Interviewer: The surface in question is a patch of helices and neighbouring loops on a T6SS transcription factor RovC-like DNA binding domain-containing protein from Hyphomicrobiales. The binder covering it is an antibody Fv.

The target sequence is: MNGSTGTDGTQSSTLRDEVPWSESLTSYDRQHFKIYLRILDACADNASEEEMAHRILGIDPSIEPVRAKKALRSHIDRANWMVTTGYKELFAG

The starting design is: VH: QVQLVQSGAEVKKPGSSVKVSCKASGYTFTDAAISWVRQAPGQGLEYLGLILPEYDFANYNEKFKGRVTITADKSTSTAYMELSSLRSEDTAVYYCARRPLHFRKGAPKKHVWGQGTMVTVSS VL: DVVMTQSPLSLPVTLGQPASISCRSSQSLSGGGPPSILYWFQQRPGQSPRRLIYKTSNRDSGVPDRFSGSGSGTDFTLKISRVEAEDVGVYYCMQQNFLSPTFGQGTKLEIK

Folding the sequences together gives this model.
């Protein structure tokens, strides 16, 4: 699948159902860092997974319940990795 | 060269607020975090929080929950720290410091501190 | 919160002699794998702090090689192989193995 370029100029509007996984920060991570922060805040506030998938990922769970659950779980897993491991790569020193 | 220049000293009354500025130069402002640290007279260093300007993300020391607000103005390359409900214990020198980000490979790697801003809280 | 405890708090040293400063954390800094995110700062009298060591053992640029950092888990050390007059000041460790960093209380190095 070829992502859009040129006039829309971004991969940032392209959320993936499955976060690309690496033991290092990825380009997807850099483009969607705010998504991870919103997930962590929502989890701390005990938001439902359905609410998070809809508001944060833009996936309506009443229409696409399997996709919503899968995409949210993948992003939650990556956000948790950022807090436990990946933030060590955040600062260059 | 990377430089952080802070606003001047302030004298405040208990219960008021203070807002300290930190103007950055010598690098692309969004390529580094700005952290805030204070030092009471004769005391050690205490972390207040940080901001990642590109992401509008601020993280705070829980000790200051609800009293500290850290912001950034990308158009002026300036970070701000506001501390409200001031007490005499808040008398300190307040520092900003630049934290280079790993994924900004072309940016300077220097960890740089501002000159400090003395805030005195007295009646 | 992670409490960082430095020892000694006051360190008088004869010029040319070695100095060693200990920093111990209340929680292990091994989480998320090596290196531990443990920093050392120097604050000379009347100046802003300056970072000496990052991530346990890496010297910042311009820091003399007489400074070295080491440690793991809960126990970390800053060593100065031969103390010089310019080394007078207060030394702080800081951890950022967790999102909110915490500082040790400082070690005042003096020439006796």
């Amino acid at each position: 699948m070829n992502g859009s370029t040129g006039t829309d100029g971004t991969q940032s509007s392209t959320l993936r159902d499955e976060v690309p996984w690496s033991e290092s920060l990825t380009s997807y991570d850099r483009q969607h860092f705010k998504i991870y922060l919103r997930i962590l805040d929502a989890c701390a506030d005990n938001a439902s997974e359905e609410e998070m998938a809809h508001r944060i990922l833009g996936i309506d769970p009443s229409i696409e319940p399997v996709r919503a659950k899968k995409a949210l779980r993948s992003h939650i897993d990556r956000a948790n990795w950022m807090v436990t491991t990946g933030y060590k790569e955040l600062f260059a020193g | 060269q990377v430089q952080l220049v802070q606003s001047g000293a302030e004298v405040k009354k208990p219960g008021s607020s203070v807002k300290v500025s930190c103007k950055a130069s010598g690098y692309t402002f969004t390529d580094a975090a700005i952290s805030w640290v204070r030092q009471a007279p004769g005391q050690g260093l205490e972390y207040l929080g940080l901001i990642l300007p590109e992401y509008d993300f601020a993280n705070y020391n829980e000790k200051f929950k609800g009293r500290v607000t850290i912001t950034a103005d990308k158009s002026t390359s300036t970070a701000y720290m506001e501390l409200s409900s001031l007490r005499s214990e808040d008398t300190a020198v307040y520092y900003c410091a630049r934290r280079p980000l790993h994924f900004r490979k072309g940016a300077p790697k220097k960890h740089v501190w501002g000159q400090g801003t003395m805030v005195t809280v007295s009646s | 919160d992670v409490v960082m405890t430095q020892s000694p708090l006051s360190l008088p040293v004869t010029l040319g002699q070695p100095a060693s400063i200990s920093c111990r954390s209340s929680q292990s800094l091994s989480g998320g794998g090596p290196p531990s995110i443990l920093y050392w700062f120097q604050q000379r009298p009347g100046q802003s702090p300056r970072r000496l060591i990052y991530k346990t053992s890496n010297r910042d640029s311009g820091v003399p090689d007489r400074f070295s950092g080491s440690g793991s888990g809960t126990d970390f050390t800053l060593k100065i192989s031969r103390v010089e007059a310019e080394d007078v000041g207060v030394y702080y460790c800081m951890q950022q193995n967790f999102l909110s960093p915490t500082f040790g209380q400082g070690t005042k190095l003096e020439i006796k």

How should I read the comparisons?

Designer: Every structure and effect on binding here is computed, so take each as a plausible estimate with no measurement behind it. Each variant is compared with the reference, the best design so far. HC and LC mark the antibody's heavy and light chains, each numbered sequentially, and residues without a chain label are the target's.

Interviewer: Does swapping HC proline 100 to glutamate make the antibody bind more or less avidly?

Designer: Less avidly, by prediction. This CDR-H3 swap replaces a rigid ring with a flexible acid, which may loosen the loop. Neither version is placed reliably on the target, so contacts cannot confirm that.

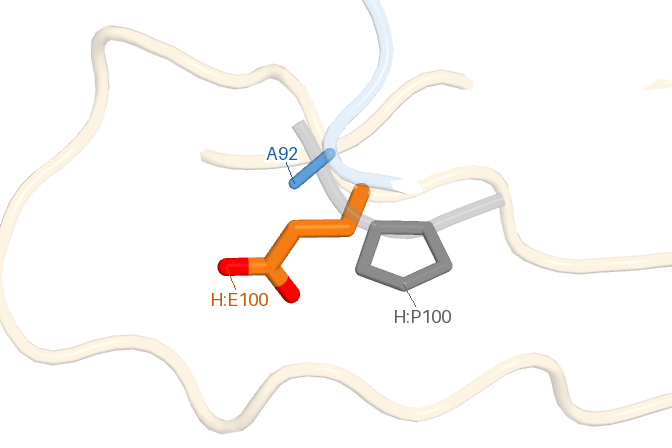
HC proline 100 to glutamate near target Ala92, with the old side chain gray, the new one orange and the target's residues blue. Dashes in these pictures mark polar contacts in a single prediction; only those that persist from model to model count as bonds in the text.

Interviewer: What consequence does HC histidine 102 to glutamine have for binding?

Designer: Essentially none is predicted. Both side chains offer hydrogen bonding groups in CDR-H3, but the docking stays too uncertain to assign partners. The histidine stays.

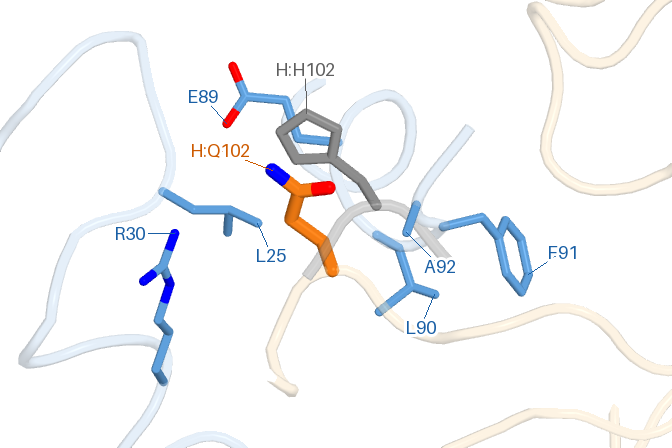
HC histidine 102 to glutamine, with target Leu25, Arg30 and Glu89 through Ala92.

Interviewer: Which way does affinity move with LC proline 35 to alanine?

Designer: Predicted affinity stays put. Alanine should give the CDR-L1 backbone more freedom, but neither version settles into a trustworthy binding position, and the swap is not kept.

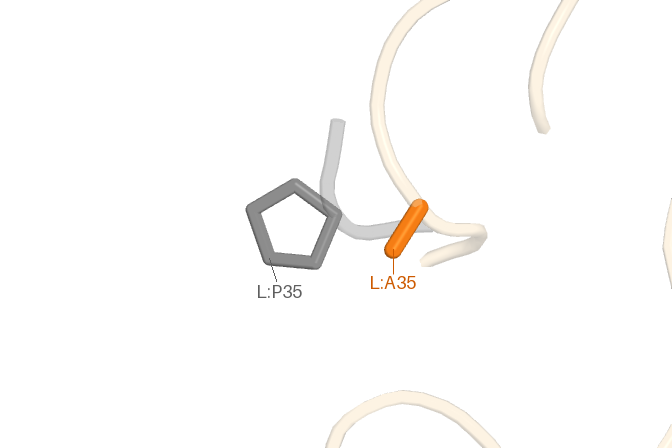
LC proline 35 to alanine, with no target residue near enough to draw.

Interviewer: Can I order HC tyrosine 55 to threonine without worrying about losing binding?

Designer: No, binding is expected to drop. CDR-H2 trades a broad aromatic ring for a short, branched side chain. Lost reach is a possible cause, though neither complex is dependable enough to show it.

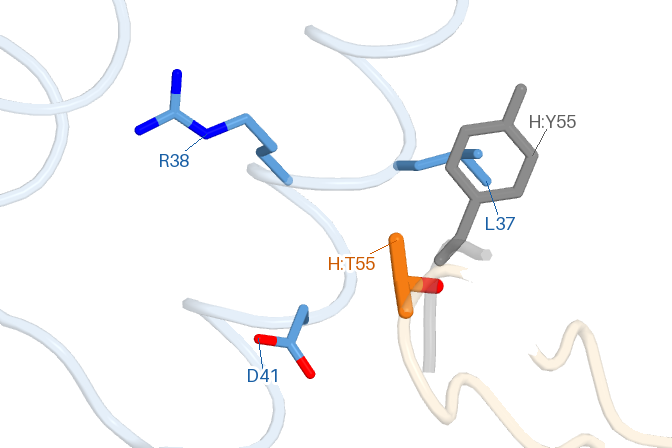
HC tyrosine 55 to threonine, with the old binder laid onto the new pose near target Leu37, Arg38 and Asp41.

Interviewer: Is the antibody a worse binder after HC phenylalanine 57 to proline?

Designer: Yes, it is predicted to bind worse. Proline removes an aromatic ring from CDR-H2 and constrains its backbone. Either could matter, and with the placement unresolved I cannot separate them.

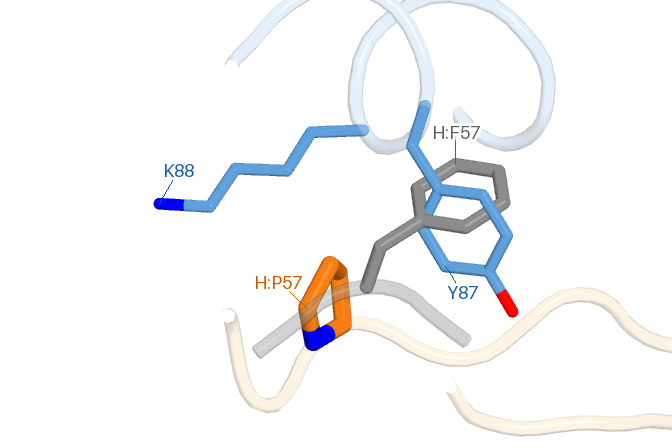
HC phenylalanine 57 to proline, with the old binder overlaid on the new pose near target Tyr87 and Lys88.

Interviewer: Predict how HC leucine 50 to tyrosine shifts affinity.

Designer: Downward, in the model. A larger ring may crowd this part of CDR-H2, but there are no reliable contacts to check. The starting design remains the reference.

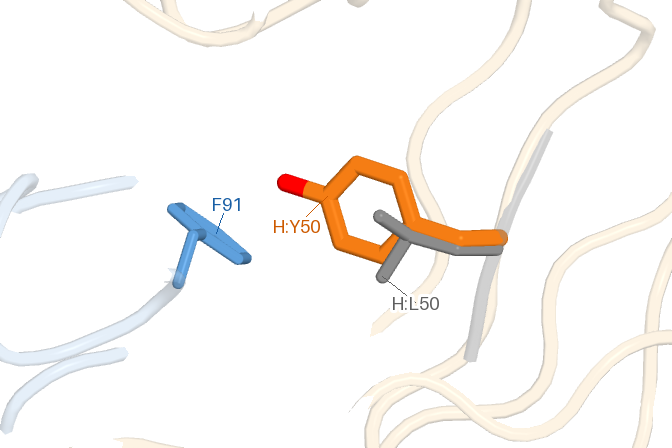
HC leucine 50 to tyrosine, with the old binder superimposed on the new pose near target Phe91.

Interviewer: Does the variant with LC asparagine 97 to leucine bind less or more avidly?

Designer: Far more avidly, by prediction, and it becomes the reference. The antibody now takes a well-defined position on the target. Yet LC Leu97, in CDR-L3, only grazes Tyr87, so its direct contact does not explain so large a gain.

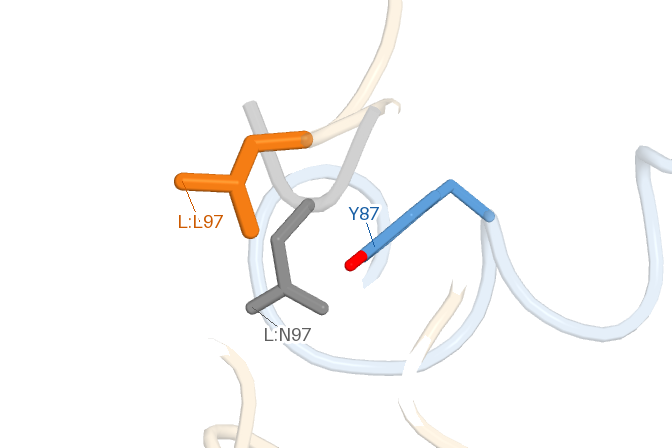
LC asparagine 97 to leucine, with the old binder laid onto the new pose near target Tyr87.

Interviewer: What does HC arginine 104 to aspartate do to binding?

Designer: Modelled binding becomes stronger, and the swap is carried forward. The CDR-H3 arginine sits close to Arg30, another positive charge. The aspartate has no lasting target contact, so I infer that the benefit is relief from repulsion. Elsewhere, HC Asp31 gains a salt bridge with Arg30, HC Leu52 settles against Phe33, and HC Tyr55 gains a backbone hydrogen bond to Lys34.

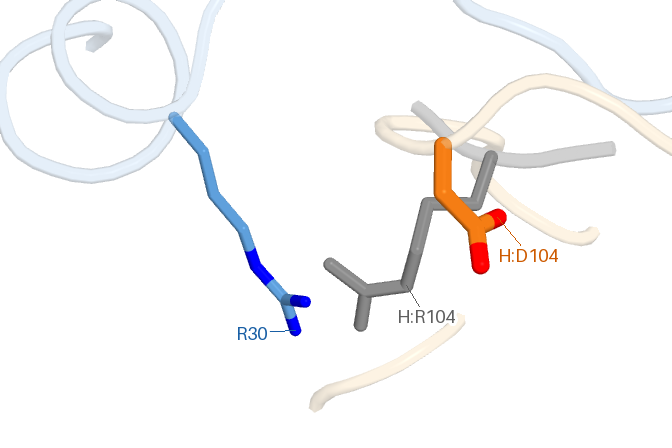
HC arginine 104 to aspartate, with target Arg30.

Interviewer: Which direction does affinity take with LC leucine 97 to asparagine, the starting residue?

Designer: Sharply downward in the prediction, so leucine stays. Both residues merely brush Tyr87, and the losses lie elsewhere: HC Tyr55 against Lys34, HC Pro100 against Ala92, and the backbone hydrogen bond from LC Gly31 to Lys88. This position may influence how the whole antibody sits.

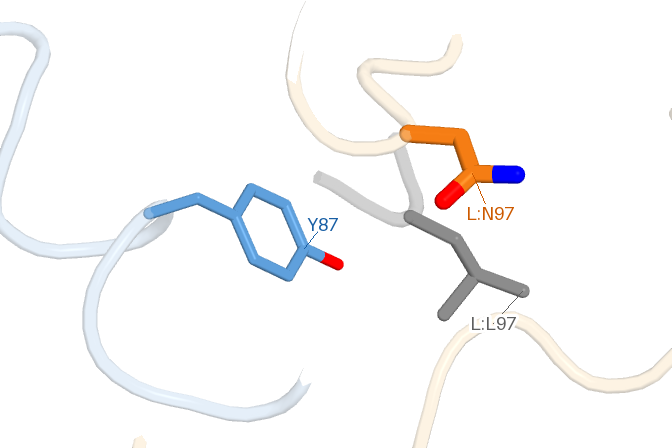
LC leucine 97 to asparagine, with target Tyr87.

Interviewer: Is HC aspartate 31 to tyrosine safe to order?

Designer: Yes, binding is expected to hold steady. This CDR-H1 position gives up its salt bridge with Arg30 for a glancing contact, which suggests the bridge is dispensable. Exposed charge pairs often contribute little because water competes for both partners. The reference keeps aspartate.

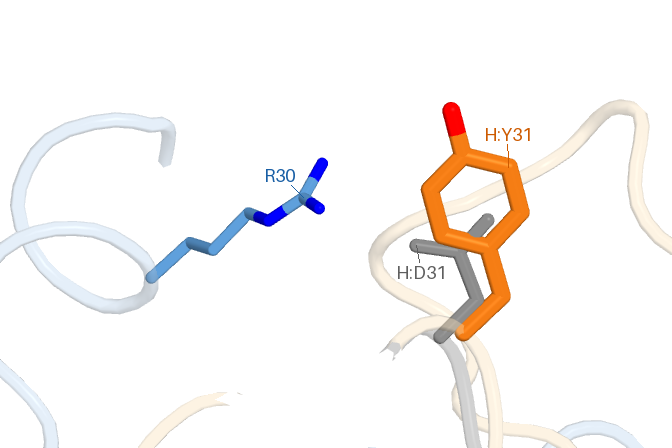
HC aspartate 31 to tyrosine, with target Arg30.

Interviewer: Does HC phenylalanine 57 to tyrosine leave a worse binder than the reference?

Designer: No, it is predicted to bind better, and it becomes the reference. Phenylalanine rests against Leu37. Tyrosine preserves that contact and also reaches Asp41, lying against it and forming a hydrogen bond. A ring tipped with a hydroxyl seems well suited to a spot where a nonpolar side chain neighbours an acid.

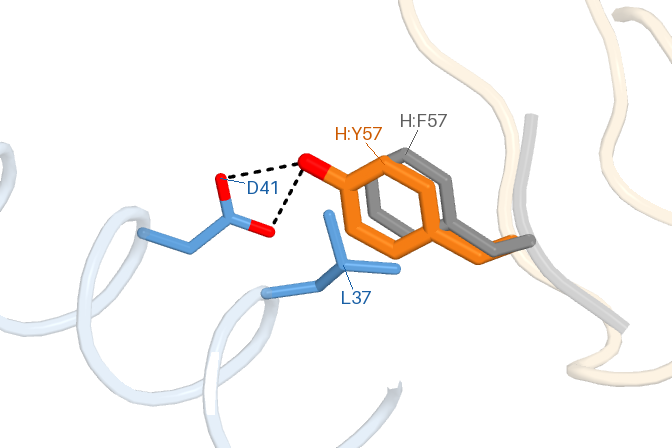
HC phenylalanine 57 to tyrosine, with target Leu37 and Asp41.

Interviewer: What shift do you predict for HC tyrosine 57 to asparagine?

Designer: A steep fall in computed affinity. Tyrosine engages Leu37 and Asp41, whereas with asparagine the antibody can no longer be placed with confidence. Asparagine can form hydrogen bonds too, but presumably lacks the reach and flat surface needed here. Tyrosine stays.

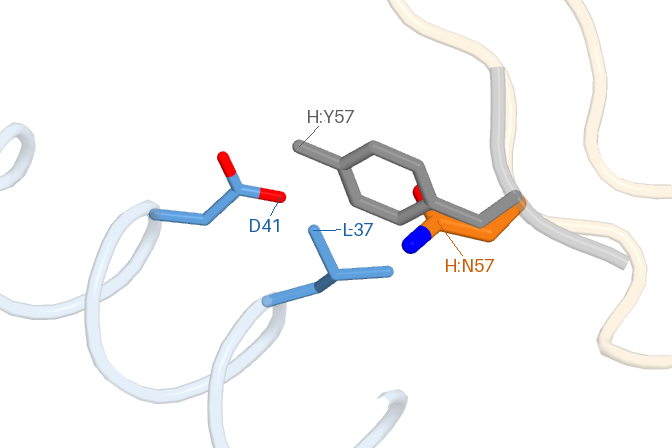
HC tyrosine 57 to asparagine, with the variant laid onto the earlier design's pose near target Leu37 and Asp41.

Interviewer: Is binding less or more avid with HC tyrosine 55 to phenylalanine?

Designer: Less avid, as modelled. The ring still lies against Phe33 and Lys34, but the hydrogen bond to the Arg30 backbone disappears, as does the backbone hydrogen bond to Lys34. HC Phe103 also leaves Asp29, and LC Pro35 loses its backbone bond to Lys88. New packing of LC Leu97 with Tyr87 and LC Phe98 with Leu90 does not compensate. The hydroxyl probably helps position CDR-H2, and the reference keeps it.

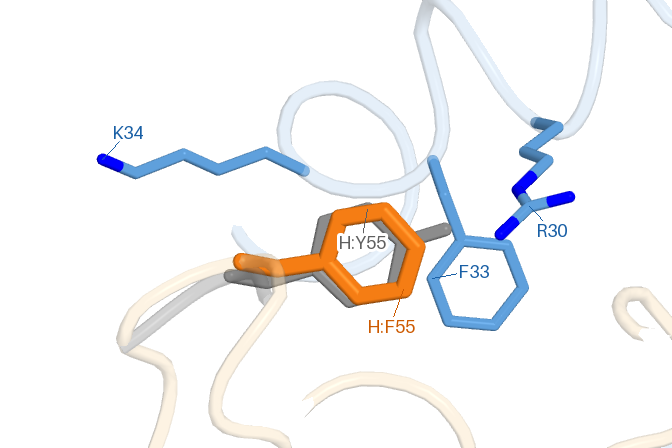
HC tyrosine 55 to phenylalanine, with target Arg30, Phe33 and Lys34.

Interviewer: What follows for binding from LC phenylalanine 98 to tyrosine?

Designer: Predicted binding becomes much weaker, so the swap is dropped. This CDR-L3 phenylalanine nestles among Phe33, Leu37, Leu40, Met82, Val83 and Tyr87, while tyrosine only skims Tyr87. The backbone bonds from HC Tyr55 to Lys34 and LC Gly31 to Lys88 also go, along with LC Lys55's contact with Gly93. The likely reason is that this greasy pocket has no room or partner for a hydroxyl.

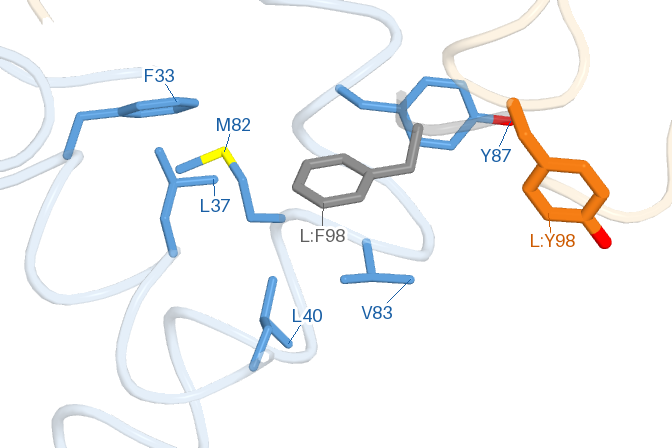
LC phenylalanine 98 to tyrosine, with target Phe33, Leu37, Leu40, Met82, Val83 and Tyr87.

Interviewer: Where does affinity go with LC glycine 32 to threonine?

Designer: Nowhere much, by prediction. The CDR-L1 glycine lightly meets Thr84, Thr85 and Lys88, whereas threonine presses against Thr84 and hydrogen bonds to Thr85. A backbone bond to Lys88 passes from LC Gly31 to LC Ser30, and LC Leu97 sits more snugly against Tyr87. The added contacts bring no clear benefit, so glycine stays.

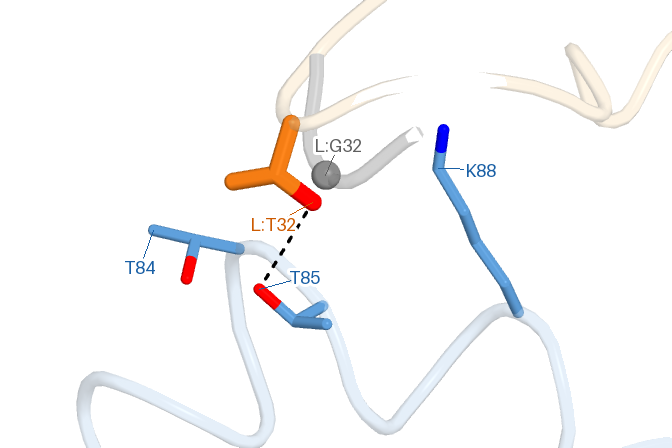
LC glycine 32 to threonine, with target Thr84, Thr85 and Lys88.

Interviewer: Can I order LC leucine 97 to aspartate without risking binding?

Designer: Yes, computed binding holds about level, though the reference keeps leucine. Both make only faint contact with Tyr87. Since a charged residue does about as well, hydrophobicity alone cannot explain leucine's advantage over asparagine. The contacts do not reveal why aspartate and the similarly shaped asparagine fare so differently.

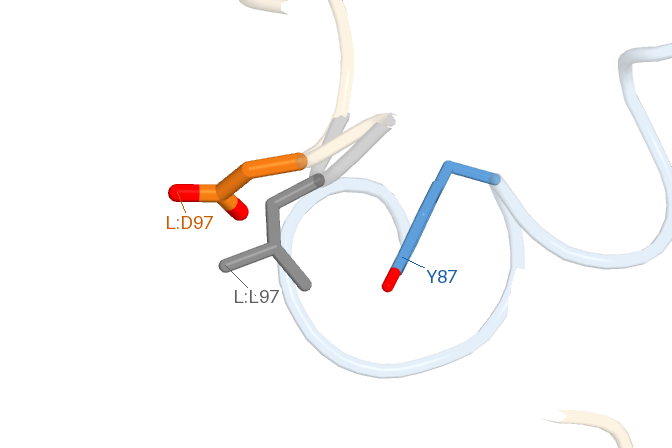
LC leucine 97 to aspartate, with target Tyr87.

Interviewer: Is the binder worse than the reference after LC glutamine 96 to tryptophan?

Designer: Yes, its modelled binding is worse. The CDR-L3 glutamine lies against Phe91, while tryptophan loses that contact and scarcely reaches Tyr87. Its bulky double ring may not fit the same space, and glutamine stays.

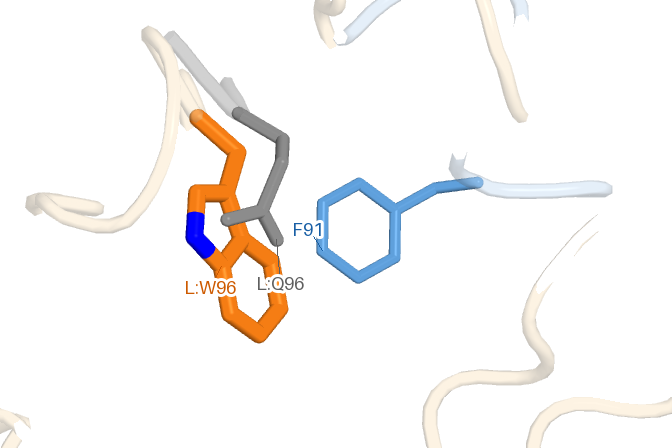
LC glutamine 96 to tryptophan, with target Phe91.

Interviewer: Predict the direction for LC isoleucine 37 to glutamine.

Designer: Downward; affinity is expected to drop, so isoleucine stays. Both CDR-L1 residues sit against Tyr87 and Lys88. With glutamine, however, the target's terminal Gly93 loses its backbone hydrogen bond with LC Tyr39 and its contacts with LC Arg51 and LC Lys55. The branched, nonpolar isoleucine may support the surface that holds the target's tail.

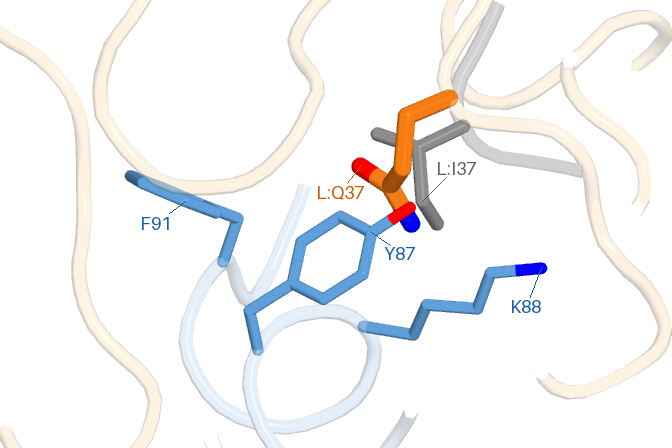
LC isoleucine 37 to glutamine, with target Tyr87, Lys88 and Phe91.

Interviewer: Which design ranks highest overall?

Designer: The one combining LC asparagine 97 to leucine, HC arginine 104 to aspartate and HC phenylalanine 57 to tyrosine. It is predicted to bind far better than the start, with a confidently modelled interface.

Its sequence is: VH: QVQLVQSGAEVKKPGSSVKVSCKASGYTFTDAAISWVRQAPGQGLEYLGLILPEYDYANYNEKFKGRVTITADKSTSTAYMELSSLRSEDTAVYYCARRPLHFDKGAPKKHVWGQGTMVTVSS VL: DVVMTQSPLSLPVTLGQPASISCRSSQSLSGGGPPSILYWFQQRPGQSPRRLIYKTSNRDSGVPDRFSGSGSGTDFTLKISRVEAEDVGVYYCMQQLFLSPTFGQGTKLEIK

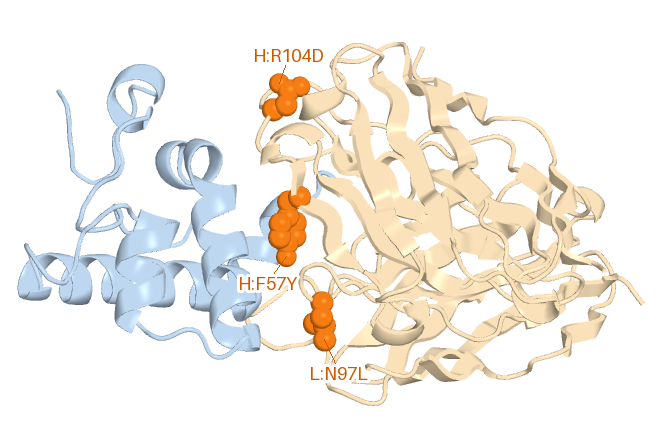
The whole final complex, with the target pale blue, the binder pale orange and the side chains that differ from the start as orange spheres.

Interviewer: What does this target want from a binder?

Designer: On the helices, the predictions favor aromatic rings matched to their surroundings. LC Phe98 fills the hydrophobic pocket, where an added hydroxyl is very costly. HC Tyr55 and HC Tyr57 both outrank phenylalanine, apparently because their hydroxyls find partners in the Arg30 backbone and Asp41.

Toward the target's tail, they favor LC Gln96 against Phe91 and nonpolar LC Ile37 beside Tyr87 and Lys88. The final model also holds this stretch through backbone hydrogen bonds, from CDR-L1 to Lys88, HC Pro100 to Ala92 and HC His102 to Leu90. At LC position 97, leucine or aspartate serves, while asparagine ranks far below leucine for unclear reasons.

The predictions argue against a positive charge at HC position 104 near Arg30, against removing the rings at HC positions 55 and 57, and against bulky aromatics at HC position 50 or LC position 96. They are largely indifferent to the salt bridge at HC position 31 and the extra hydrogen bond at LC position 32, so an added contact alone is no reason to expect tighter binding.